A lone phenylalanine stands among the leucines, threonines and charged side chains of a largely helical site on our target, a tetratricopeptide repeat protein from Streptomyces. Against it we have a 66-residue minibinder.

Target: MSEHHSDWCLRCGHNHRHGPTGDLSGAIPLFEQTLSDTVRVLSEDHPDTLTARNNLACAYQSAGDLNQAIPLFEQTLSDTVRVLSEDHPDTLTARNNLAYAYQSAGDLNQAIPLFEQTLSDTVQVLGKVHPLTKAVRCAHVAACAQRAVDGPKMM

Starting binder: MKTVYIIFLSDKPDGSPQPFIFSREDSAEKLYEIFKEEVKDDGDVRIRRREFDDNQIDFKEILEED

Predicted structure:
Amino acid sequence: MSEHHSDWCLRCGHNHRHGPTGDLSGAIPLFEQTLSDTVRVLSEDHPDTLTARNNLACAYQSAGDLNQAIPLFEQTLSDTVRVLSEDHPDTLTARNNLAYAYQSAGDLNQAIPLFEQTLSDTVQVLGKVHPLTKAVRCAHVAACAQRAVDGPKMM
Amino acid sequence: MKTVYIIFLSDKPDGSPQPFIFSREDSAEKLYEIFKEEVKDDGDVRIRRREFDDNQIDFKEILEED
């Protein structure tokens, strides 16, 4: 199964990444430009600037460039925690996106604990039936299944 | 006085638009066309031209799409 072209999970029918969907790799220069222009107009800390950074990270992830995507997701999470708090729904969304990026990179040792923490928090803050909670639950299950199939990679 | 071009994308069930700010019209038009192809009948994409003074930026006013 190609991981470069789909956020859609065949096992649960959910999109595991929250953000623009589809293959955005061809538009990376446009997303770089809009992030730069948004920072200039709204500043680094504006919530819409954080959204613009998330969108660029999603575009890199669609291109399979996880080396560029992951630092942007990490920065976005750090900034949403600082600006909005650890419990804010946008912060929980950023944690889910980062965990999904780790999973896409095959780093299940980071992805799975982050999904577990995020699932617990989304249940507490948003409830079990909230769409984000369902997406995190399905992503966590998928990551655990991938770990079982892949086996130990430390060797 | 500066001009920006803002694309408003509403492609999610909650309906909240996402702004994409560009200083260049040609870049905004390119992304607008890409989003129009992606959303088709399932979402809404609009483009707006806004003028503002660097010393008097009102974020709420710039981001009003309607």

Every structure and effect here is computed from a model of the interface, and none is measured. Each round mutates the baseline, the best design so far.

## Round 1: Lys2

The binder's Lys2, on strand 1, lies near a like charge, the target's Arg40. What does glutamate in its place do?

Result: The variant is predicted to bind worse. It docks differently, with Glu2 against the target's His130, so reversing the charge yields no pairing with Arg40.

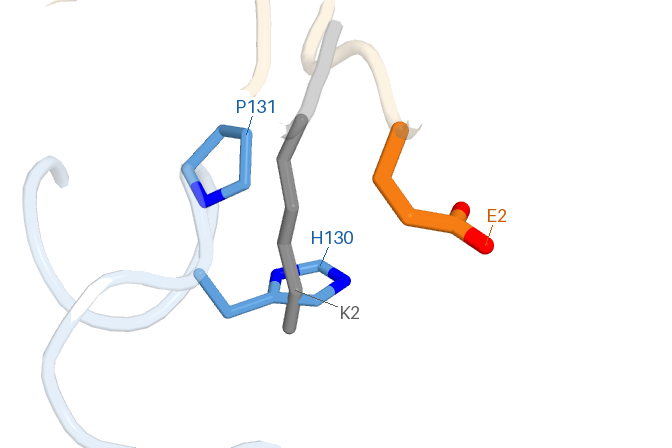
Glutamate replaces Lys2 near the target's His130 and Pro131, with the old side chain gray, the new orange and target residues blue. In every panel, a dashed line is a polar contact in that particular model; some don't hold up in repeat predictions, and the text doesn't count them.

## Round 2: Pro19 and Gln56

On binder strand 2, Pro19 rests against the target's Asp48, while Gln56, in a loop, has no lasting contact. What about arginine in place of Pro19 and lysine in place of Gln56?

Result: Predicted affinity rises, and both mutations enter the baseline. Arg19 forms a salt bridge with Asp48, while Lys56 finds no partner. The binder's Phe35 and Leu63 also gain the target's Pro20 and Leu42, respectively. The charge pair is the likeliest cause, though neither mutation is tested alone.

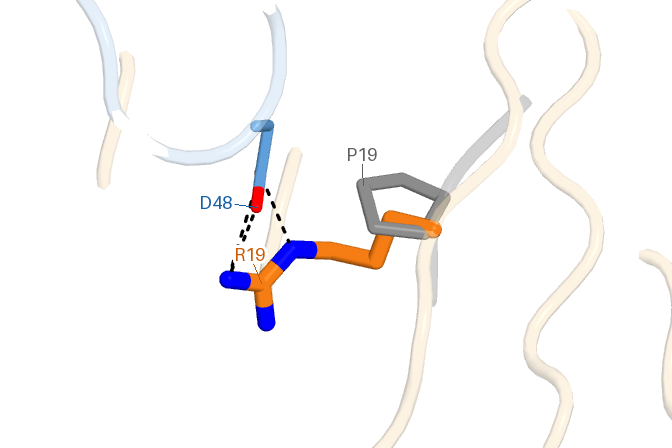
Arginine replaces Pro19 beside the target's Asp48.

## Round 3: Phe22

The binder's Phe22, on strand 2, lies across the target's Leu30, Gln33 and Thr34. Can leucine do the same job?

Result: The modelled interface deteriorates. Leu22 reaches only Thr34, suggesting that this patch needs the ring's breadth.

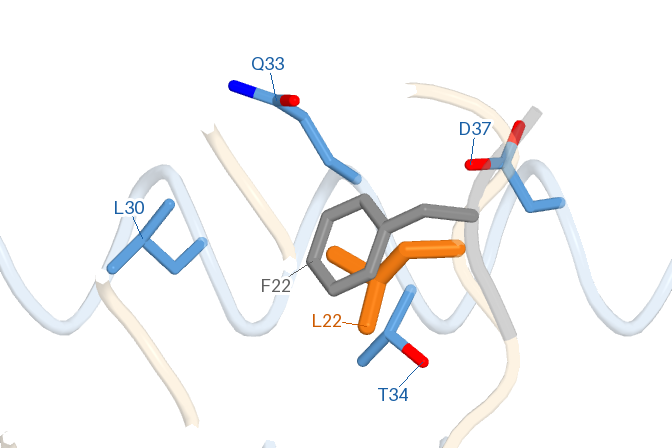
Leucine replaces Phe22 near the target's Leu30, Gln33 and Thr34.

## Round 4: Asp44 and Leu63

The binder's loop residue Asp44 has no regular partner, and Leu63, on helix 2, meets the target's Leu42. What follows from isoleucine in place of Asp44 and arginine in place of Leu63?

Result: The variant ranks far lower, with no reliable docking. A charge beside nonpolar Leu42 may be costly, but either mutation could be responsible.

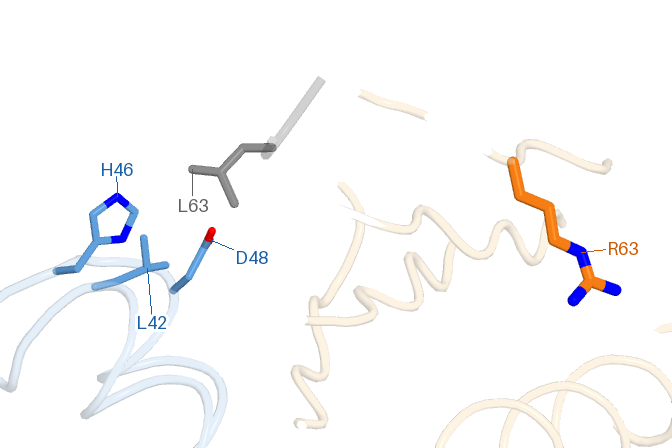
Arginine replaces Leu63, overlaid on the baseline pose near the target's Leu42.

## Round 5: Met1 and Asp11

Both sit in binder loops: Met1 has no lasting contact, and Asp11 grazes the target's Asn15 and Gly19. Do tryptophan in place of Met1 and asparagine in place of Asp11 matter?

Result: Predicted binding is essentially unchanged. The pose shifts and Asn11 meets the target's Arg11, while Trp1 stays unengaged. Contacts gained and lost elsewhere may cancel.

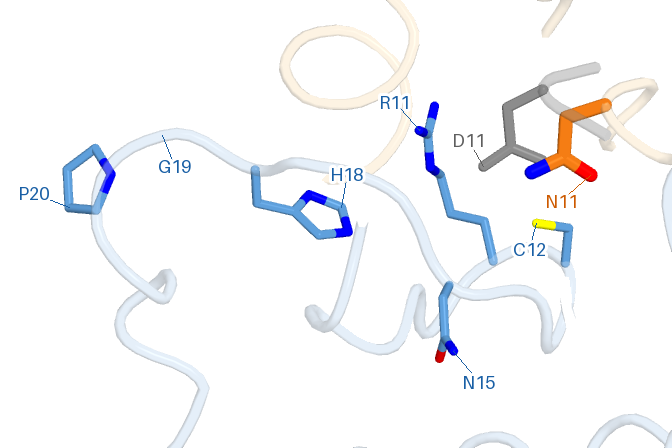
Asparagine replaces Asp11 near the target's Arg11, Asn15 and Gly19.

## Round 6: Phe20 and Phe35

The binder's Phe20 (strand 2) and Phe35 (helix 1) both touch the site's phenylalanine, Phe31, and Phe35 also reaches the target's Pro20. What happens with leucine in place of Phe20 and tryptophan in place of Phe35?

Result: The design ranks about level. In a shifted pose, Leu20 meets the target's Ala52, and Trp35 covers its Phe31 and Asn55. The larger ring may compensate for the lost one.

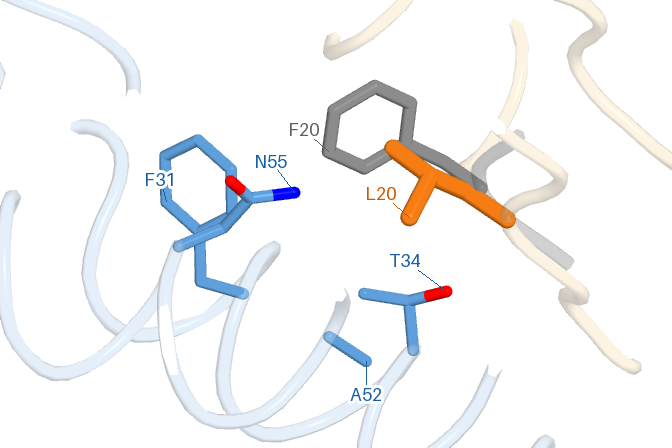
Leucine replaces Phe20 near the target's Phe31 and Ala52.

## Round 7: Asp11 and Phe52

The binder's Asp11 skims the target's Asn15 and Gly19, and its Phe52, on strand 3, leans on the target's Val41. How does it fare with asparagine in place of Asp11 and alanine in place of Phe52?

Result: Predicted affinity holds roughly steady. The pose shifts and neither new residue keeps a contact, so the ring seems dispensable.

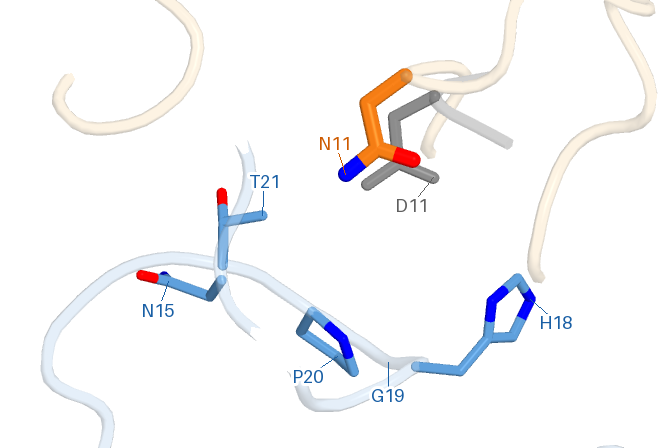
Asparagine replaces Asp11 near the target's Asn15 and Gly19.

## Round 8: Leu31

On binder helix 1, Leu31 nestles against the target's Leu30 and Phe31. How does tyrosine in its place fit?

Result: Predicted binding is sharply reduced, and no dependable pose emerges. A bulky ring with a polar tip probably crowds this nonpolar spot.

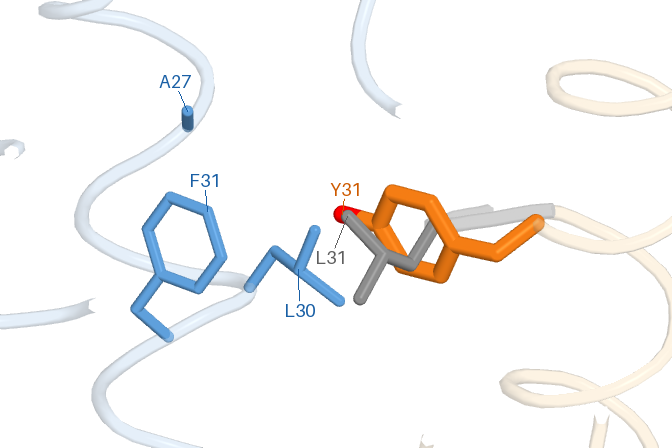
Tyrosine replaces Leu31 near the target's Leu30 and Phe31.

## Round 9: Phe52

The binder's Phe52 still touches the target's Val41. What does valine in place of Phe52 do on its own?

Result: The ranking hardly moves. Val52 loses the contact and the pose adjusts, supporting the inference that this ring contributes little.

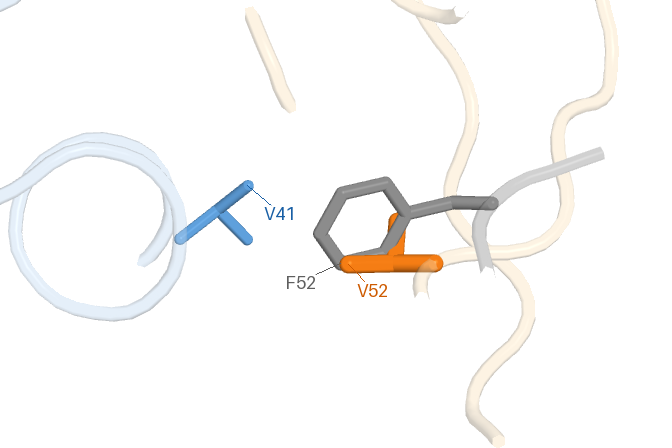
Valine replaces Phe52 near the target's Val41.

## Round 10: Leu63

The binder's Leu63 sits against the target's Leu42. What if alanine takes its place?

Result: Predicted affinity falls. Ala63 has no lasting contact, presumably because a methyl group cannot span the gap.

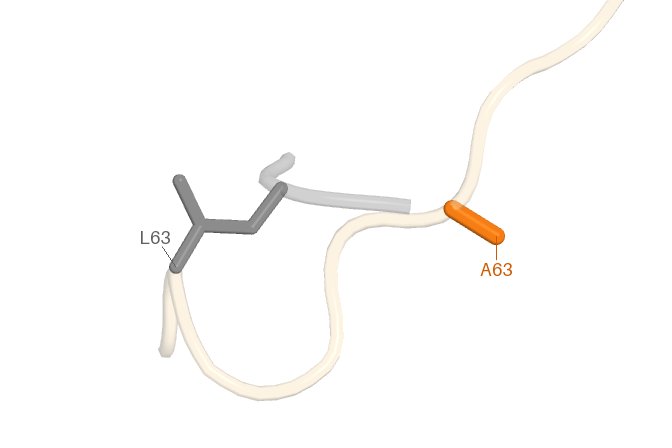
Alanine replaces Leu63, with no target residue close enough to draw.

## Round 11: Glu38 and Phe59

Glu38, on binder helix 1, has no regular partner, while Phe59, on helix 2, touches the target's Leu42. What comes of serine in place of Glu38 and tryptophan in place of Phe59?

Result: The modelled interface is about as good as before. Ser38 stays free, and Trp59 spans the target's Val41 and Leu42 in a shifted pose. There appears to be room for a larger ring, without evident benefit.

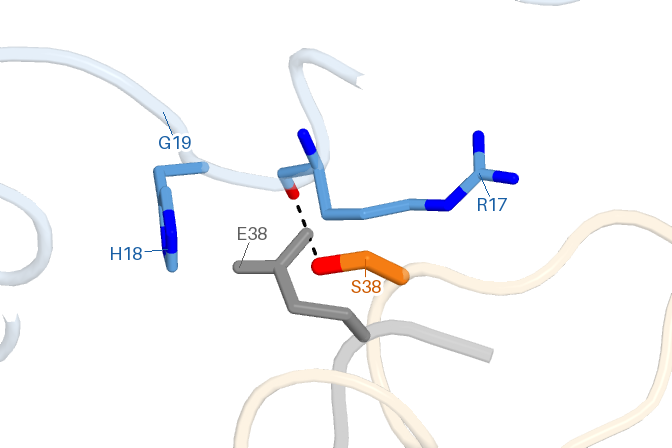
Serine replaces Glu38 near the target's Arg17, His18 and Gly19.

## Round 12: Ile21

The binder's Ile21, on strand 2, makes a backbone hydrogen bond to the target's Thr34 and fits against its Thr38, Val41 and Leu42. Can histidine stand in?

Result: The variant is predicted to bind far worse, and its placement is uncertain. A flat, polar ring is probably a poor match for this mostly nonpolar surface.

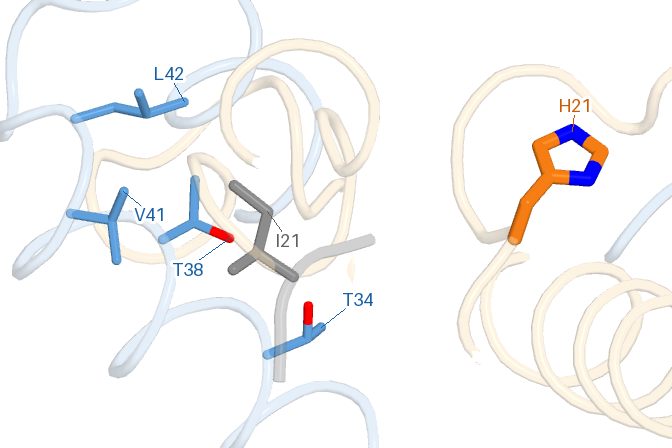
Histidine replaces Ile21, overlaid on the baseline pose by the target's Thr34, Thr38, Val41 and Leu42.

## Round 13: Val39

Val39, in a binder loop, makes no sustained contact with the target. Does alanine in its place make a difference?

Result: Predicted binding is improved, and Ala39 joins the baseline. It has no partner either, but the pose shifts: the binder's Gln18 gains the target's Thr51, and its Phe35 leaves the target's Pro20. The contacts do not clearly explain the gain, which may be indirect.

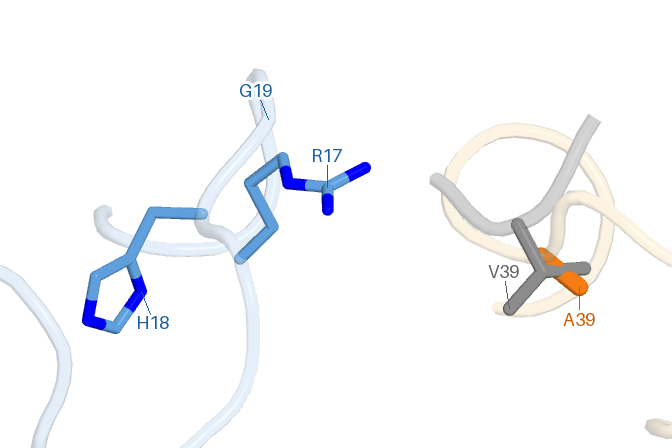
Alanine replaces Val39 near the target's Arg17, His18 and Gly19.

## Round 14: Phe35

The binder's Phe35 now only brushes the target's Arg11. What about leucine in place of Phe35?

Result: Predicted binding stays much the same, so the mutation is not kept. Leu35 meets the target's Leu10, and other contacts form with its Leu10 and Arg11. The binder's Leu31 loses the target's Leu30, perhaps offsetting them.

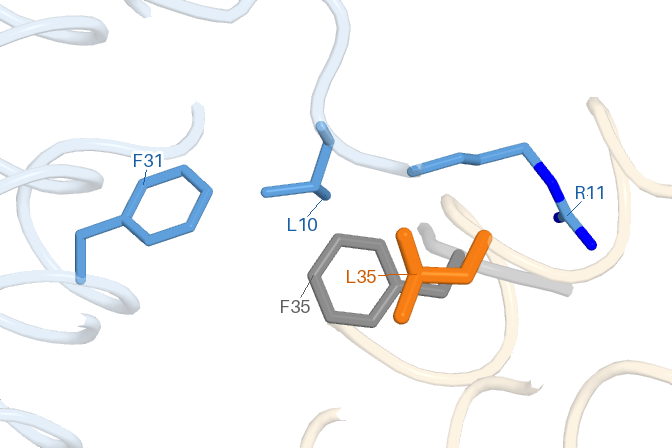
Leucine replaces Phe35 near the target's Leu10, Arg11 and Phe31.

## Round 15: Ile62

Ile62, on binder helix 2, makes only glancing contact with the target's Val41. What does glutamate do here?

Result: Predicted affinity falls steeply. Glu62 has no lasting contact, and so small a loss hardly explains the drop. The charge may disturb the binder's own packing or sit badly near Val41.

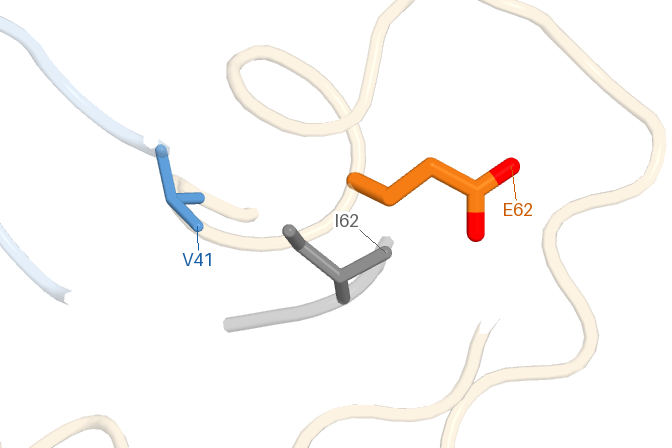
Glutamate replaces Ile62 near the target's Val41.

## Round 16: Lys12

The binder's loop residue Lys12 has no regular partner on the target. Will isoleucine in its place register?

Result: The design ranks lower. Ile12 finds no partner either, but the pose shifts and the binder's Arg19 no longer rests against the target's Asp48, a possible cause.

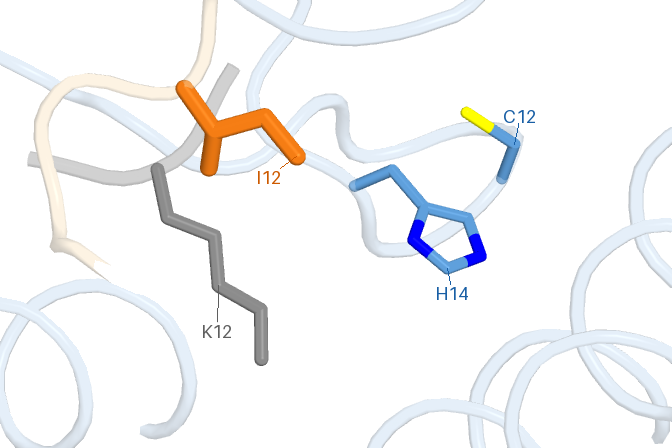
Isoleucine replaces Lys12 near the target's Cys12 and His14.

## Round 17: Leu63

The binder's Leu63 still touches the target's Leu42. How does its isomer, isoleucine, compare?

Result: The modelled interface deteriorates badly. The pose shifts and Ile63 loses the contact. As with alanine, leucine's reach seems to be missed, and branching near the backbone may also strain the helix.

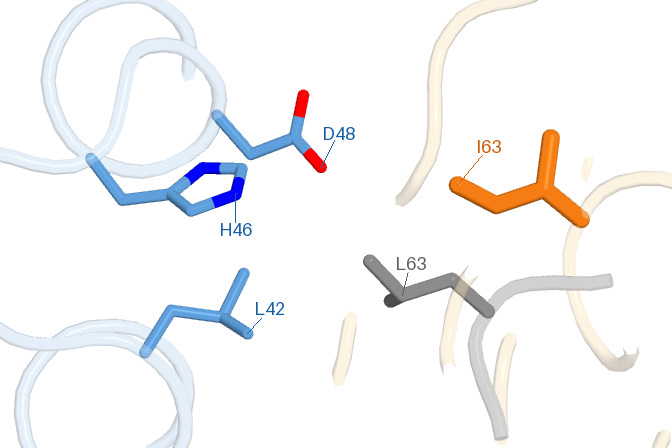
Isoleucine replaces Leu63 near the target's Leu42, His46 and Asp48.

## Round 18: Phe22

The binder's Phe22 covers the target's Leu30, Gln33 and Thr34. What happens with glutamate in place of Phe22?

Result: The variant ranks far lower, with no trustworthy pose. Like leucine, glutamate lacks the broad ring, and it would probably add an unwelcome charge near the target's Asp37.

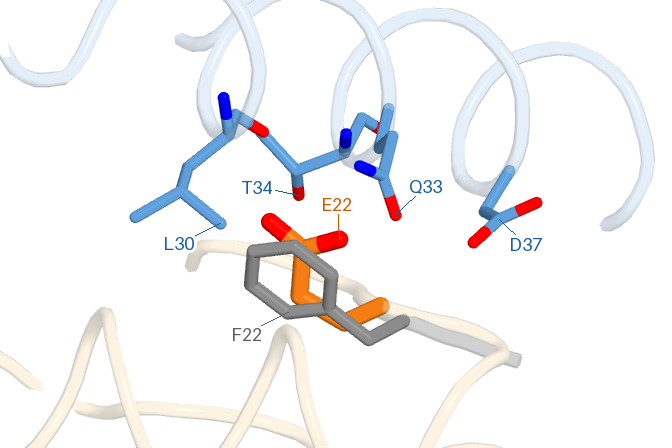
Glutamate replaces Phe22, overlaid on the baseline pose by the target's Leu30, Gln33, Thr34 and Asp37.

## What this target wants

The best design carries Arg19, Ala39 and Lys56. It has a confidently modelled interface and is predicted to bind far better than the start.

Final binder: MKTVYIIFLSDKPDGSPQRFIFSREDSAEKLYEIFKEEAKDDGDVRIRRREFDDNKIDFKEILEED

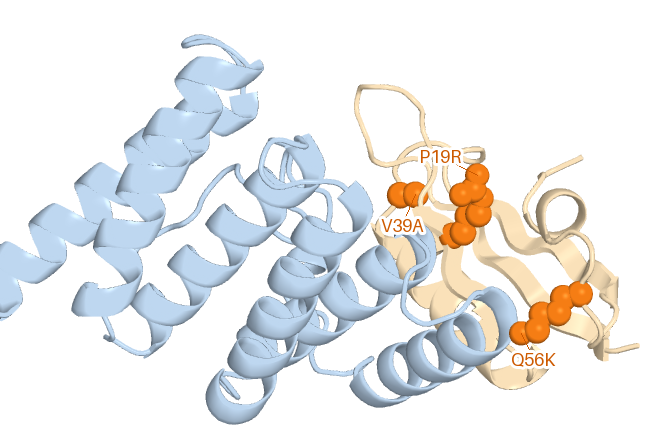
The final complex shows the target in pale blue, the binder in pale orange and the mutated side chains as orange spheres.

The predictions favor a nonpolar core of binder residues: Ile21 against the target's Thr38 and Leu42, a broad ring at position 22 over its Leu30, Gln33 and Thr34, leucine at 31 against its Leu30 and Phe31, and leucine specifically at 63 against its Leu42. Phe59 also covers the target's Val41 and Leu42, while binder positions 35 and 52 tolerate smaller side chains.

Around that core, the predictions favor arginine at binder position 19, opposite the target's Asp48, with the caveat that it arrives together with Lys56. The binder's Gln18, Ser23 and Ser27 hydrogen-bond to the target's Asn55, Asp37 and Gln33, respectively, though none is tested by mutation.

In the binder, the predictions argue against polar rings at 21 and 31, glutamate at 2, 22 or 62, and swapping Phe22 or Leu63 merely for something else hydrophobic. Loops deserve attention too: even without lasting contacts, alanine is favored over valine at 39, and lysine over isoleucine at 12.